Redesigning a minibinder against a Corynebacterium Asp23/Gls24 family protein

The target was an Asp23/Gls24 family envelope stress response protein from Corynebacterium.

Target sequence: MQDPVPLSVADAVAAAVVSLPGVSTLHAGQYGELALLYPGRRIPGLRLADGHLEVHVVLDLHILGTDTPLTTLAESIRSAAQPHSPFPVDVIFADALSSHPFPTDEPRTHP

Starting binder sequence: SLREEVKRLIKEAAKEFFKVKKGGDSINIPAELKKKVIKDLIKYIEKTKDEEELLKYKEELEKFIKAQ

The predicted pose of the binder on its target:
């Protein structure tokens, strides 16, 4: 019921993380249950657990076409989120999208 | 076949990509995520009809693996 994560924190974390290369979106859980809730607002992919702010991420598989290891991406996510959060940030890779793999998933064009 | 070679490279690239390095203590990677990624990429390759695209994918996968 009480949510000690202010909306401003949740907004800043979500915005910073989804803007990163390699992040497709935040993952709201199988049934949408992973979210911070506020009057008239829902911020998916964030959960406060055991004093840590969990950030649940969907990988953008295009990152396989770069020289960026997953651990480097995870640290980038933490570094982007942590300045906005008074809680230690945990990064969870919950899923991956193949719509942007390397190789690219492009619309078909017939010459 | 080129398609089968790309599938093999996908498995190898995913293995390298999901390899956890030292200092990754606050990273949570579900055990099944690697399997899902391999499955999804293989499905994508099965749908790819153009051999020029498959060659591009092969080259990108080889580049990624070599850079690790």
């Amino acid at each position: 019921m009480q949510d000690p994560v202010p909306l401003s924190v949740a907004d800043a974390v979500a915005a910073a993380v989804v803007s990163l290369p390699g992040v497709s979106t935040l993952h709201a859980g199988q049934y949408g249950e992973l979210a911070l809730l506020y009057p008239g607002r829902r911020i998916p992919g964030l959960r406060l657990a055991d004093g840590h702010l969990e950030v649940h991420v969907v990988l953008d598989l295009h990152i396989l076409g770069t020289d960026t290891p997953l651990t480097t991406l995870a640290e980038s996510i933490r570094s982007a989120a942590q300045p906005h959060s008074p809680f230690p940030v945990d990064v969870i890779f919950a899923d991956a999208l193949s719509s942007h793999p390397f190789p690219t998933d492009e619309p078909r064009t017939h010459p | 076949s080129l398609r089968e070679e790309v599938k093999r490279l996908i498995k190898e690239a995913a293995k390298e990509f999901f390899k956890v390095k030292k200092g990754g203590d606050s990273i949570n990677i579900p055990a099944e995520l690697k399997k899902k990624v391999i499955k999804d990429l293989i499905k994508y390759i099965e749908k790819t009809k153009d051999e020029e695209e498959l060659l591009k994918y092969k080259e990108e996968l080889e580049k990624f693996i070599k850079a690790q």

All structures and binding outcomes here were computed, and none came from experiment.

1. The first design combined N28M and Y57L. The binder's loop residue Asn28 had formed backbone hydrogen bonds with target Val91 and Phe93 and rested against Ile92, while Tyr57, in the third helix, had grazed target Phe102 and Thr104. The pair was predicted to be neutral, so the starting design stayed. Met28 kept the same contacts, and Leu57 leaned on target Phe102. Backbone pairing can tolerate different side chains, which may explain the indifference at position 28.

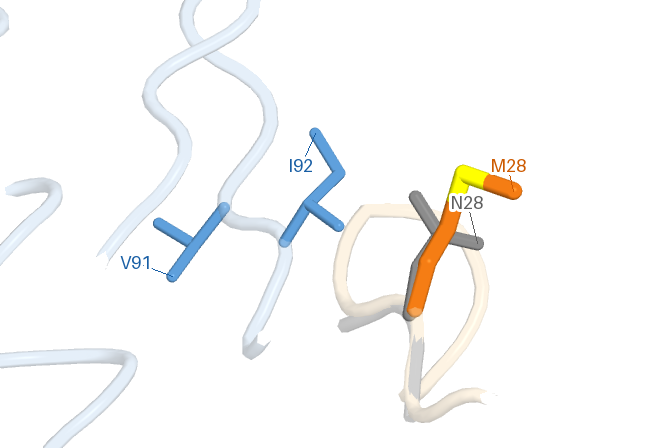
N28M beside target Val91 and Ile92, with the old side chain gray, the new one orange and target residues blue. Each close-up shows one of several predicted models, with close polar atoms joined by dashes; the description keeps to bonds found in a majority of the models.

2. Next came K36E and E60R. Lys36, in the binder's second helix, had made a salt bridge with target Asp95 and a hydrogen bond to the Ala96 backbone; Glu60, in the third, had brushed target Gly65. Predicted binding was about the same, and neither replacement was kept. Glu36 put a negative charge near target Asp95, while Arg60 reached Pro103. Either the salt bridge mattered little here or other gains offset its loss.

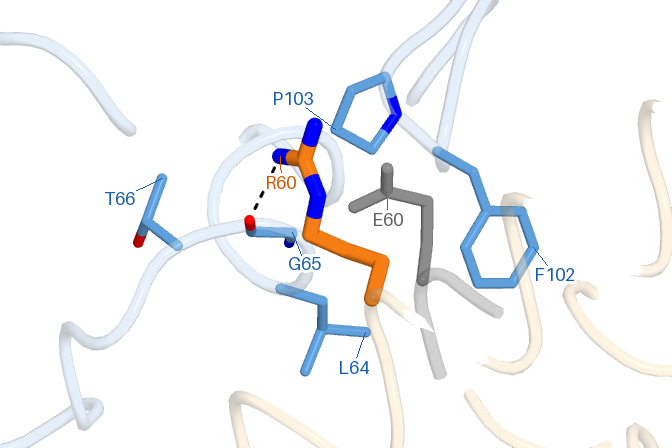
E60R near target Gly65, Phe102 and Pro103.

3. F17Y, P30Y and K36P were tried together. Phe17, in the binder's first helix, had nestled among target Leu59, Ile63, Leu64 and Leu70, the loop residue Pro30 had touched target Phe93, and Lys36 had held Asp95. This design was a poorer predicted binder and was dropped. It could not be placed reliably on the target. A hydroxyl among hydrophobic residues or a proline within a helix could each have been costly.

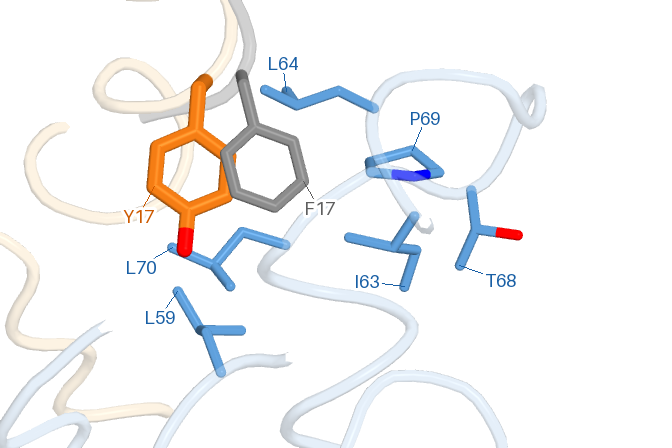
F17Y overlaid on the earlier pose, with target Leu59, Ile63, Leu64 and Leu70.

4. S26P and I29V altered the binder's loop, where Ser26 had hydrogen-bonded to target Arg78 and the Val91 backbone, and Ile29 had touched target Leu70. The predicted effect was positive, making this the best design so far. Pro26 bonded to target Arg78 through its backbone, and Val29 only skimmed Leu70 and Phe93. Binder Asp25 gained a salt bridge to Arg78, and binder Phe17 a backbone bond to Leu70. Proline may have steadied the loop, though its contribution was not isolated.

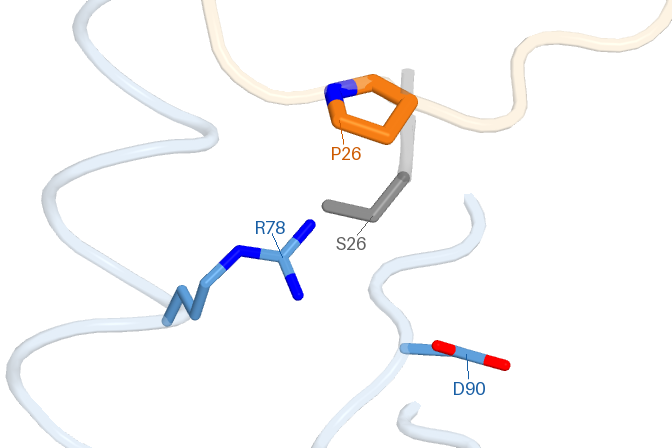
S26P with target Arg78 and Asp90.

5. The replacements F17L, I27Y and E60I followed. Binder Phe17 had contacted the target's hydrophobic patch around Leu70, the loop residue Ile27 had met target Leu70, Thr71 and Ala74, and Glu60 now touched target Pro103. The design was expected to be a stronger binder, and all three were carried forward. Leu17 made a smaller footprint, on target Ile63 and Leu70, but Tyr27 extended to Val91 and Phe93, and Ile60 added Phe102. Broader nonpolar coverage at those two sites plausibly helped.

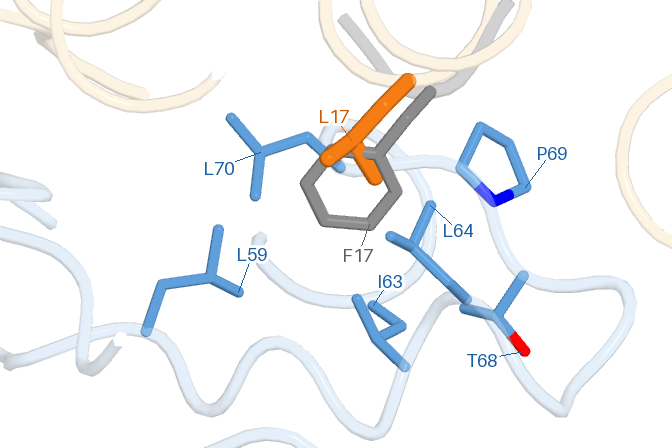
F17L among target Leu59, Ile63, Leu64 and Leu70.

6. P30A was paired with K63R. Binder Pro30 had lain against target Ala94, whereas Lys63, in the third helix, had no lasting contact. The pair was predicted to be beneficial and joined the best design so far. Ala30 kept the Ala94 contact and gained a backbone hydrogen bond with target Phe93; Arg63 only grazed target Asp67. Unlike proline, alanine has a backbone NH to donate, which probably extended the pairing with the target's strand.

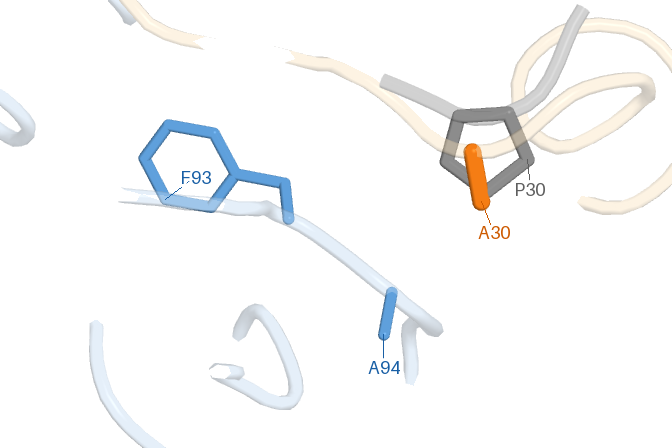
P30A beside target Phe93 and Ala94.

7. This design carried D25N, N28K and Q68M. The binder's loop residue Asp25 had bridged to target Arg78 but also sat near the like-charged Glu75. Asn28 had paired with the target's strand, and the terminal Gln68 had touched target Pro69. The result was a better predicted binder and became the best design so far. Asn25 had no persistent contact, Lys28 preserved the backbone pairing, and Met68 contacted target Asp67 and Pro69. Removing an acid and adding a base may have suited this acidic target, despite the lost salt bridge.

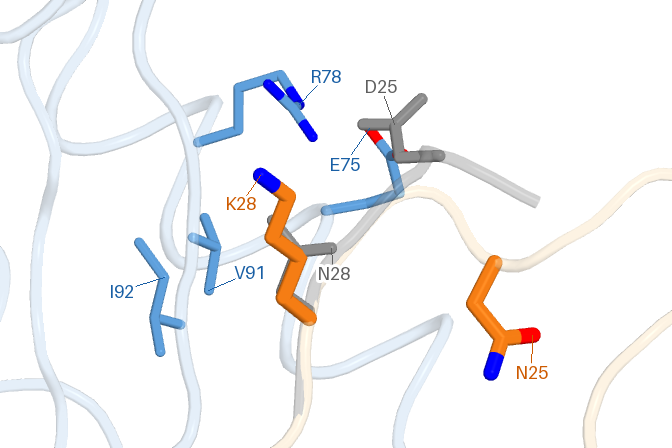
N28K and D25N with target Glu75, Arg78, Val91 and Ile92.

8. Y27V and Y44F changed two binder tyrosines. Tyr27 had spanned target Leu70, Thr71, Ala74, Val91 and Phe93, and Tyr44, in the second helix, had covered target Pro101 and Phe102. The predicted effect was negative, and both tyrosines stayed. Phe44 kept its partners and added target His100, but Val27 reached only Ala74 and Phe93, and binder Pro26 lost its bond to Arg78. Valine was perhaps too short to link the target's helix and strand fully.

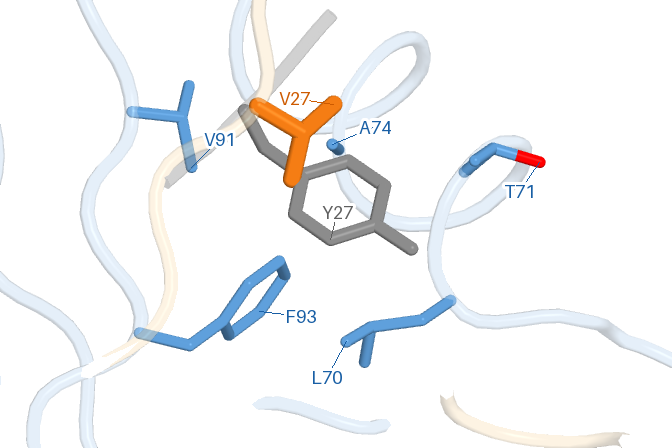
Y27V facing target Leu70, Thr71, Ala74, Val91 and Phe93.

9. L17W, Y27M and V29F were introduced together. Binder Leu17 had touched target Leu70, Tyr27 had linked the target's helix and strand, and Val29 had brushed target Phe93. The design was expected to be a much weaker binder and was discarded. No dependable binding arrangement emerged. Two enlarged side chains may have crowded this region, but the loss of the tyrosine could also have contributed.

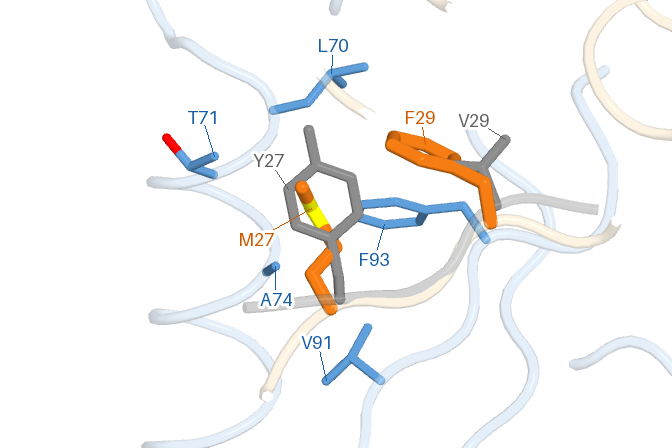
Y27M and V29F near target Leu70, Val91 and Phe93.

10. Y27Q was combined with L61F. Binder Tyr27 had filled the site between target Leu70 and Phe93, and binder Leu61, in the third helix, had met target Phe102. The pair was predicted to be strongly deleterious and was not kept. Gln27 lost target Leu70 and Thr71. Phe61 added target Leu64, but binder Tyr44 and Ile45 lost Phe102. A polar amide probably suited the first site poorly, and the new ring may have disturbed the second.

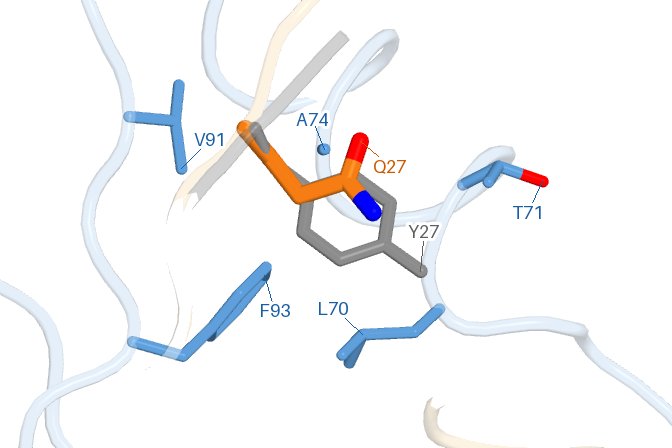
Y27Q with target Leu70, Thr71, Ala74, Val91 and Phe93.

11. K36E returned, now with I60L. Binder Lys36 had engaged target Asp95 and Ala96, and Ile60 had rested on target Phe102. This design was far inferior by the score and was set aside. Its position on the target was uncertain. Repulsion from Asp95 might have contributed, but K36E had been tolerated in design 2, so the altered shape at position 60 or the changed background may also have mattered.

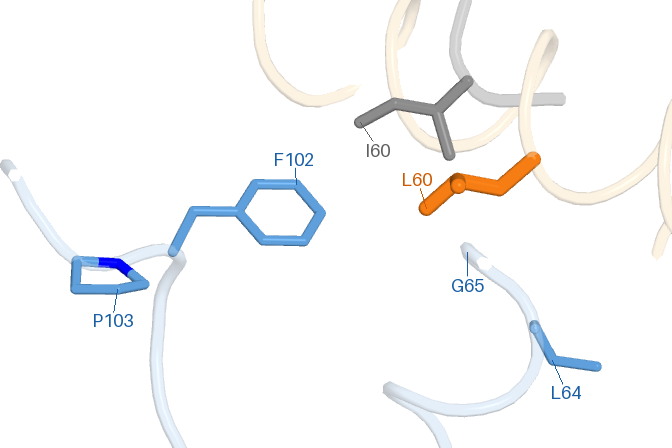
I60L near target Leu64, Phe102 and Pro103.

12. The next replacements were K21R and L33K. The binder's loop residue Lys21 had touched target Thr71, while Leu33, in the second helix, had lain across target Phe93, Asp95 and Ala96. The predicted effect was strongly negative, and neither was retained. The complex could not be modelled with confidence. Burying a charge against Phe93 seemed a likelier cause than exchanging one basic residue for another, though they were not tested separately.

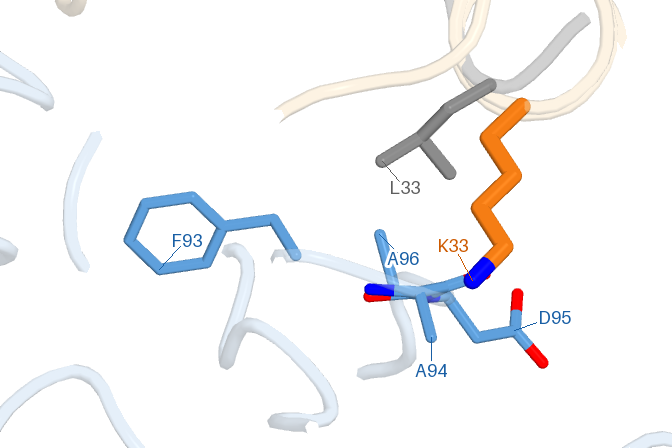
L33K overlaid on the earlier pose, with target Phe93, Asp95 and Ala96.

13. K36L, L41F and I45L all fell in the binder's second helix. Lys36 had paired with target Asp95, Leu41 had fitted among target Leu61, Leu64, Pro101 and Phe102, and Ile45 had touched that same Phe102. A much poorer predicted binder resulted, and it was dropped. There was no trustworthy structure to inspect. Phenylalanine may have overfilled the enclosed site at position 41, and leucine could not make the salt bridge.

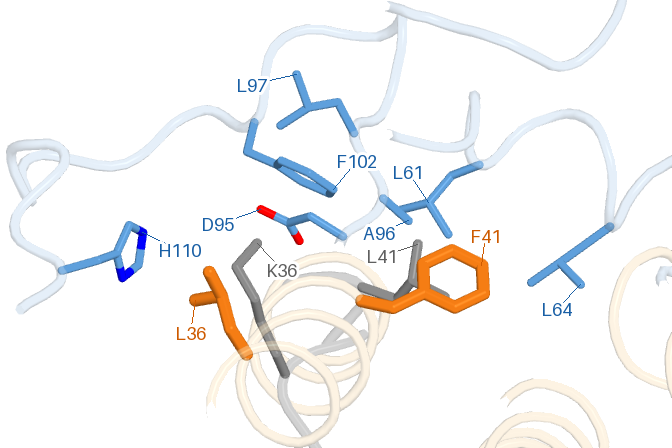
L41F and K36L with target Leu61, Leu64, Asp95 and Phe102.

14. Y44L and I60M came next. Both original binder residues had contacted target Phe102, and Tyr44 had also covered Pro101. The design was expected to bind far more weakly, leaving the best design so far unchanged. It found no well-defined placement. Both new side chains were nonpolar, which suggested that shape, such as a flat ring or a branched isoleucine, also mattered here.

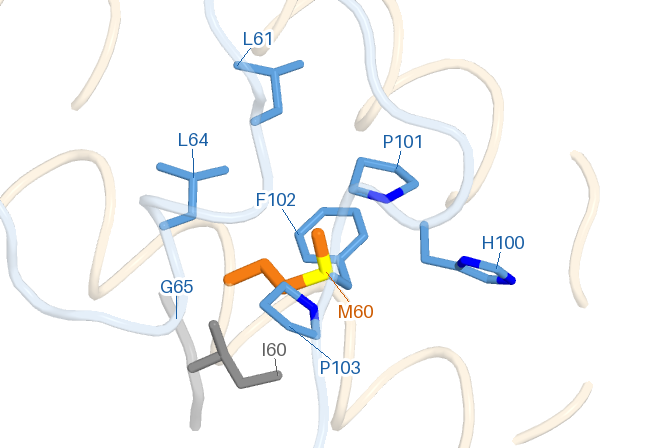
I60M overlaid on the earlier pose, near target Pro101, Phe102 and Pro103.

15. Y27L accompanied the reversion M68Q. Binder Tyr27 had reached from target Leu70 to Val91 and Phe93, and Met68 had touched target Asp67 and Pro69. The predicted effect was neutral, and the pair was not adopted. Leu27 held target Leu70, Thr71 and Phe93, while Gln68 hydrogen-bonded to the Asp67 backbone. Binder Lys28 traded its backbone bond with target Val91 for a salt bridge with Asp90, and Pro26 released Arg78. Gains and losses apparently balanced.

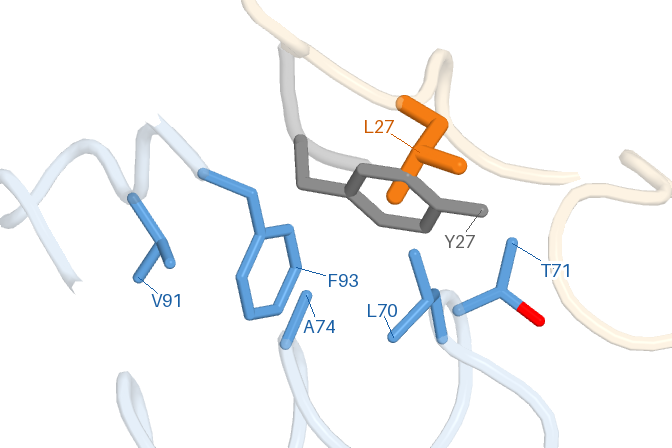
Y27L facing target Leu70, Thr71, Ala74, Val91 and Phe93.

16. This design brought together I10Q, Y27F and F64L. Ile10, in the binder's first helix, had grazed target Phe102, Tyr27 had occupied the site beside target Leu70, and Phe64, in the third helix, had leaned on target Leu64. The combination was predicted to be strongly deleterious and was discarded. No convincing complex was obtained. Since leucine had been tolerated at position 27, the missing hydroxyl was an unlikely sole cause; a polar Gln10 or smaller Leu64 may have loosened the binder's own core.

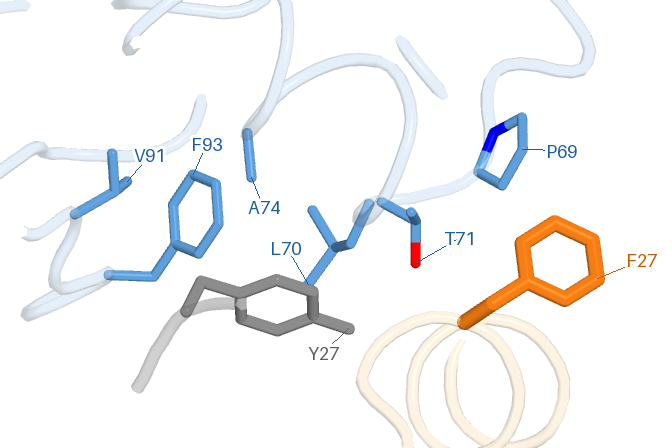
Y27F overlaid on the earlier pose, with target Leu70, Ala74 and Phe93.

17. Y27I, Y44F and M68Q revisited the binder's contacts with target Leu70 and Phe93, with Pro101 and Phe102, and with Asp67 and Pro69, respectively. The design was a poorer predicted binder and was not kept. Ile27 touched the same target residues as Leu27 in design 15, Phe44 retained both partners, and Gln68 again bonded to target Asp67. The contacts did not explain the difference, although Y44F had also appeared in design 8.

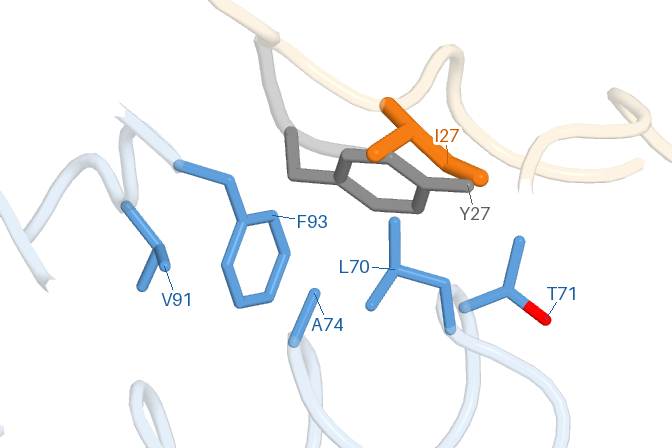
Y27I with target Leu70, Thr71, Ala74, Val91 and Phe93.

18. V37F, F64L and M68W were tested together. Val37, in the binder's second helix, had touched target Leu61, Phe64 had met target Leu64, and Met68 had contacted target Asp67 and Pro69. The predicted effect was strongly negative, and the replacements were dropped. All three new side chains contacted target Leu64, while binder Leu41 lost target Leu61 and Trp68 gave up Asp67. The added bulk may have displaced a well-fitted contact.

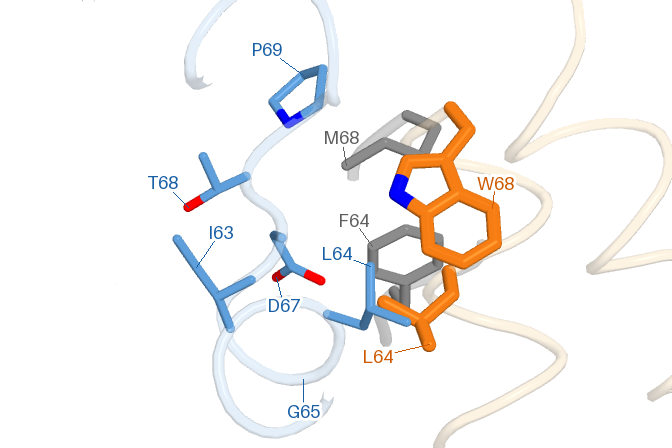
M68W and F64L near target Leu64, Asp67 and Pro69.

Design 7 was the best overall, a far better predicted binder than the start, with a confidently modelled interface.

Final binder sequence: SLREEVKRLIKEAAKELFKVKKGGNPYKVAAELKKKVIKDLIKYIEKTKDEEELLKYKEILERFIKAM

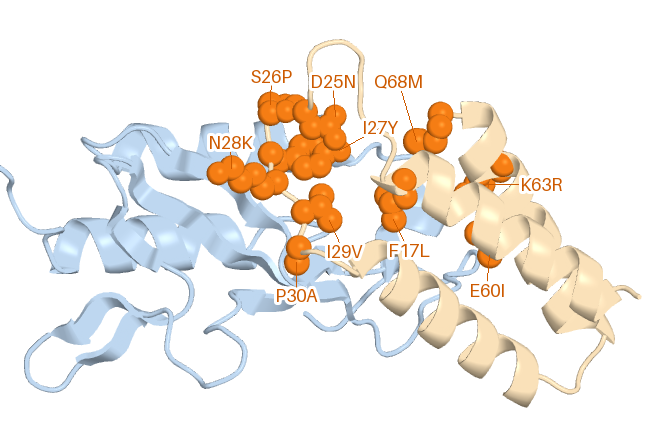
The final complex, with the target pale blue, the binder pale orange and side chains that differ from the start as orange spheres.

The predictions favored a binder loop that paired with the target's strand at Val91 and Phe93, with Pro26 bonding to target Arg78, lysine at position 28 and a free backbone NH at 30. Position 27 suited a sizeable hydrophobic side chain spanning target Leu70 and Phe93: tyrosine was retained, and a design with leucine was comparable. Binder Leu17 and Phe18 covered target Leu70, while Leu33 and Lys36 met Phe93 and Asp95.

The other main anchor was target Phe102, surrounded by binder Leu41, Tyr44, Ile45, Tyr57, Ile60 and Leu61, with binder Val37 and Phe64 covering the target's Leu61 and Leu64. The predictions favored keeping those nonpolar shapes. They disfavored designs with added bulk at binder positions 29, 37, 41 or 61, a short or polar residue at 27, a charge at 33, or smaller residues at 44 and 64, though each of those replacements was seen only alongside others.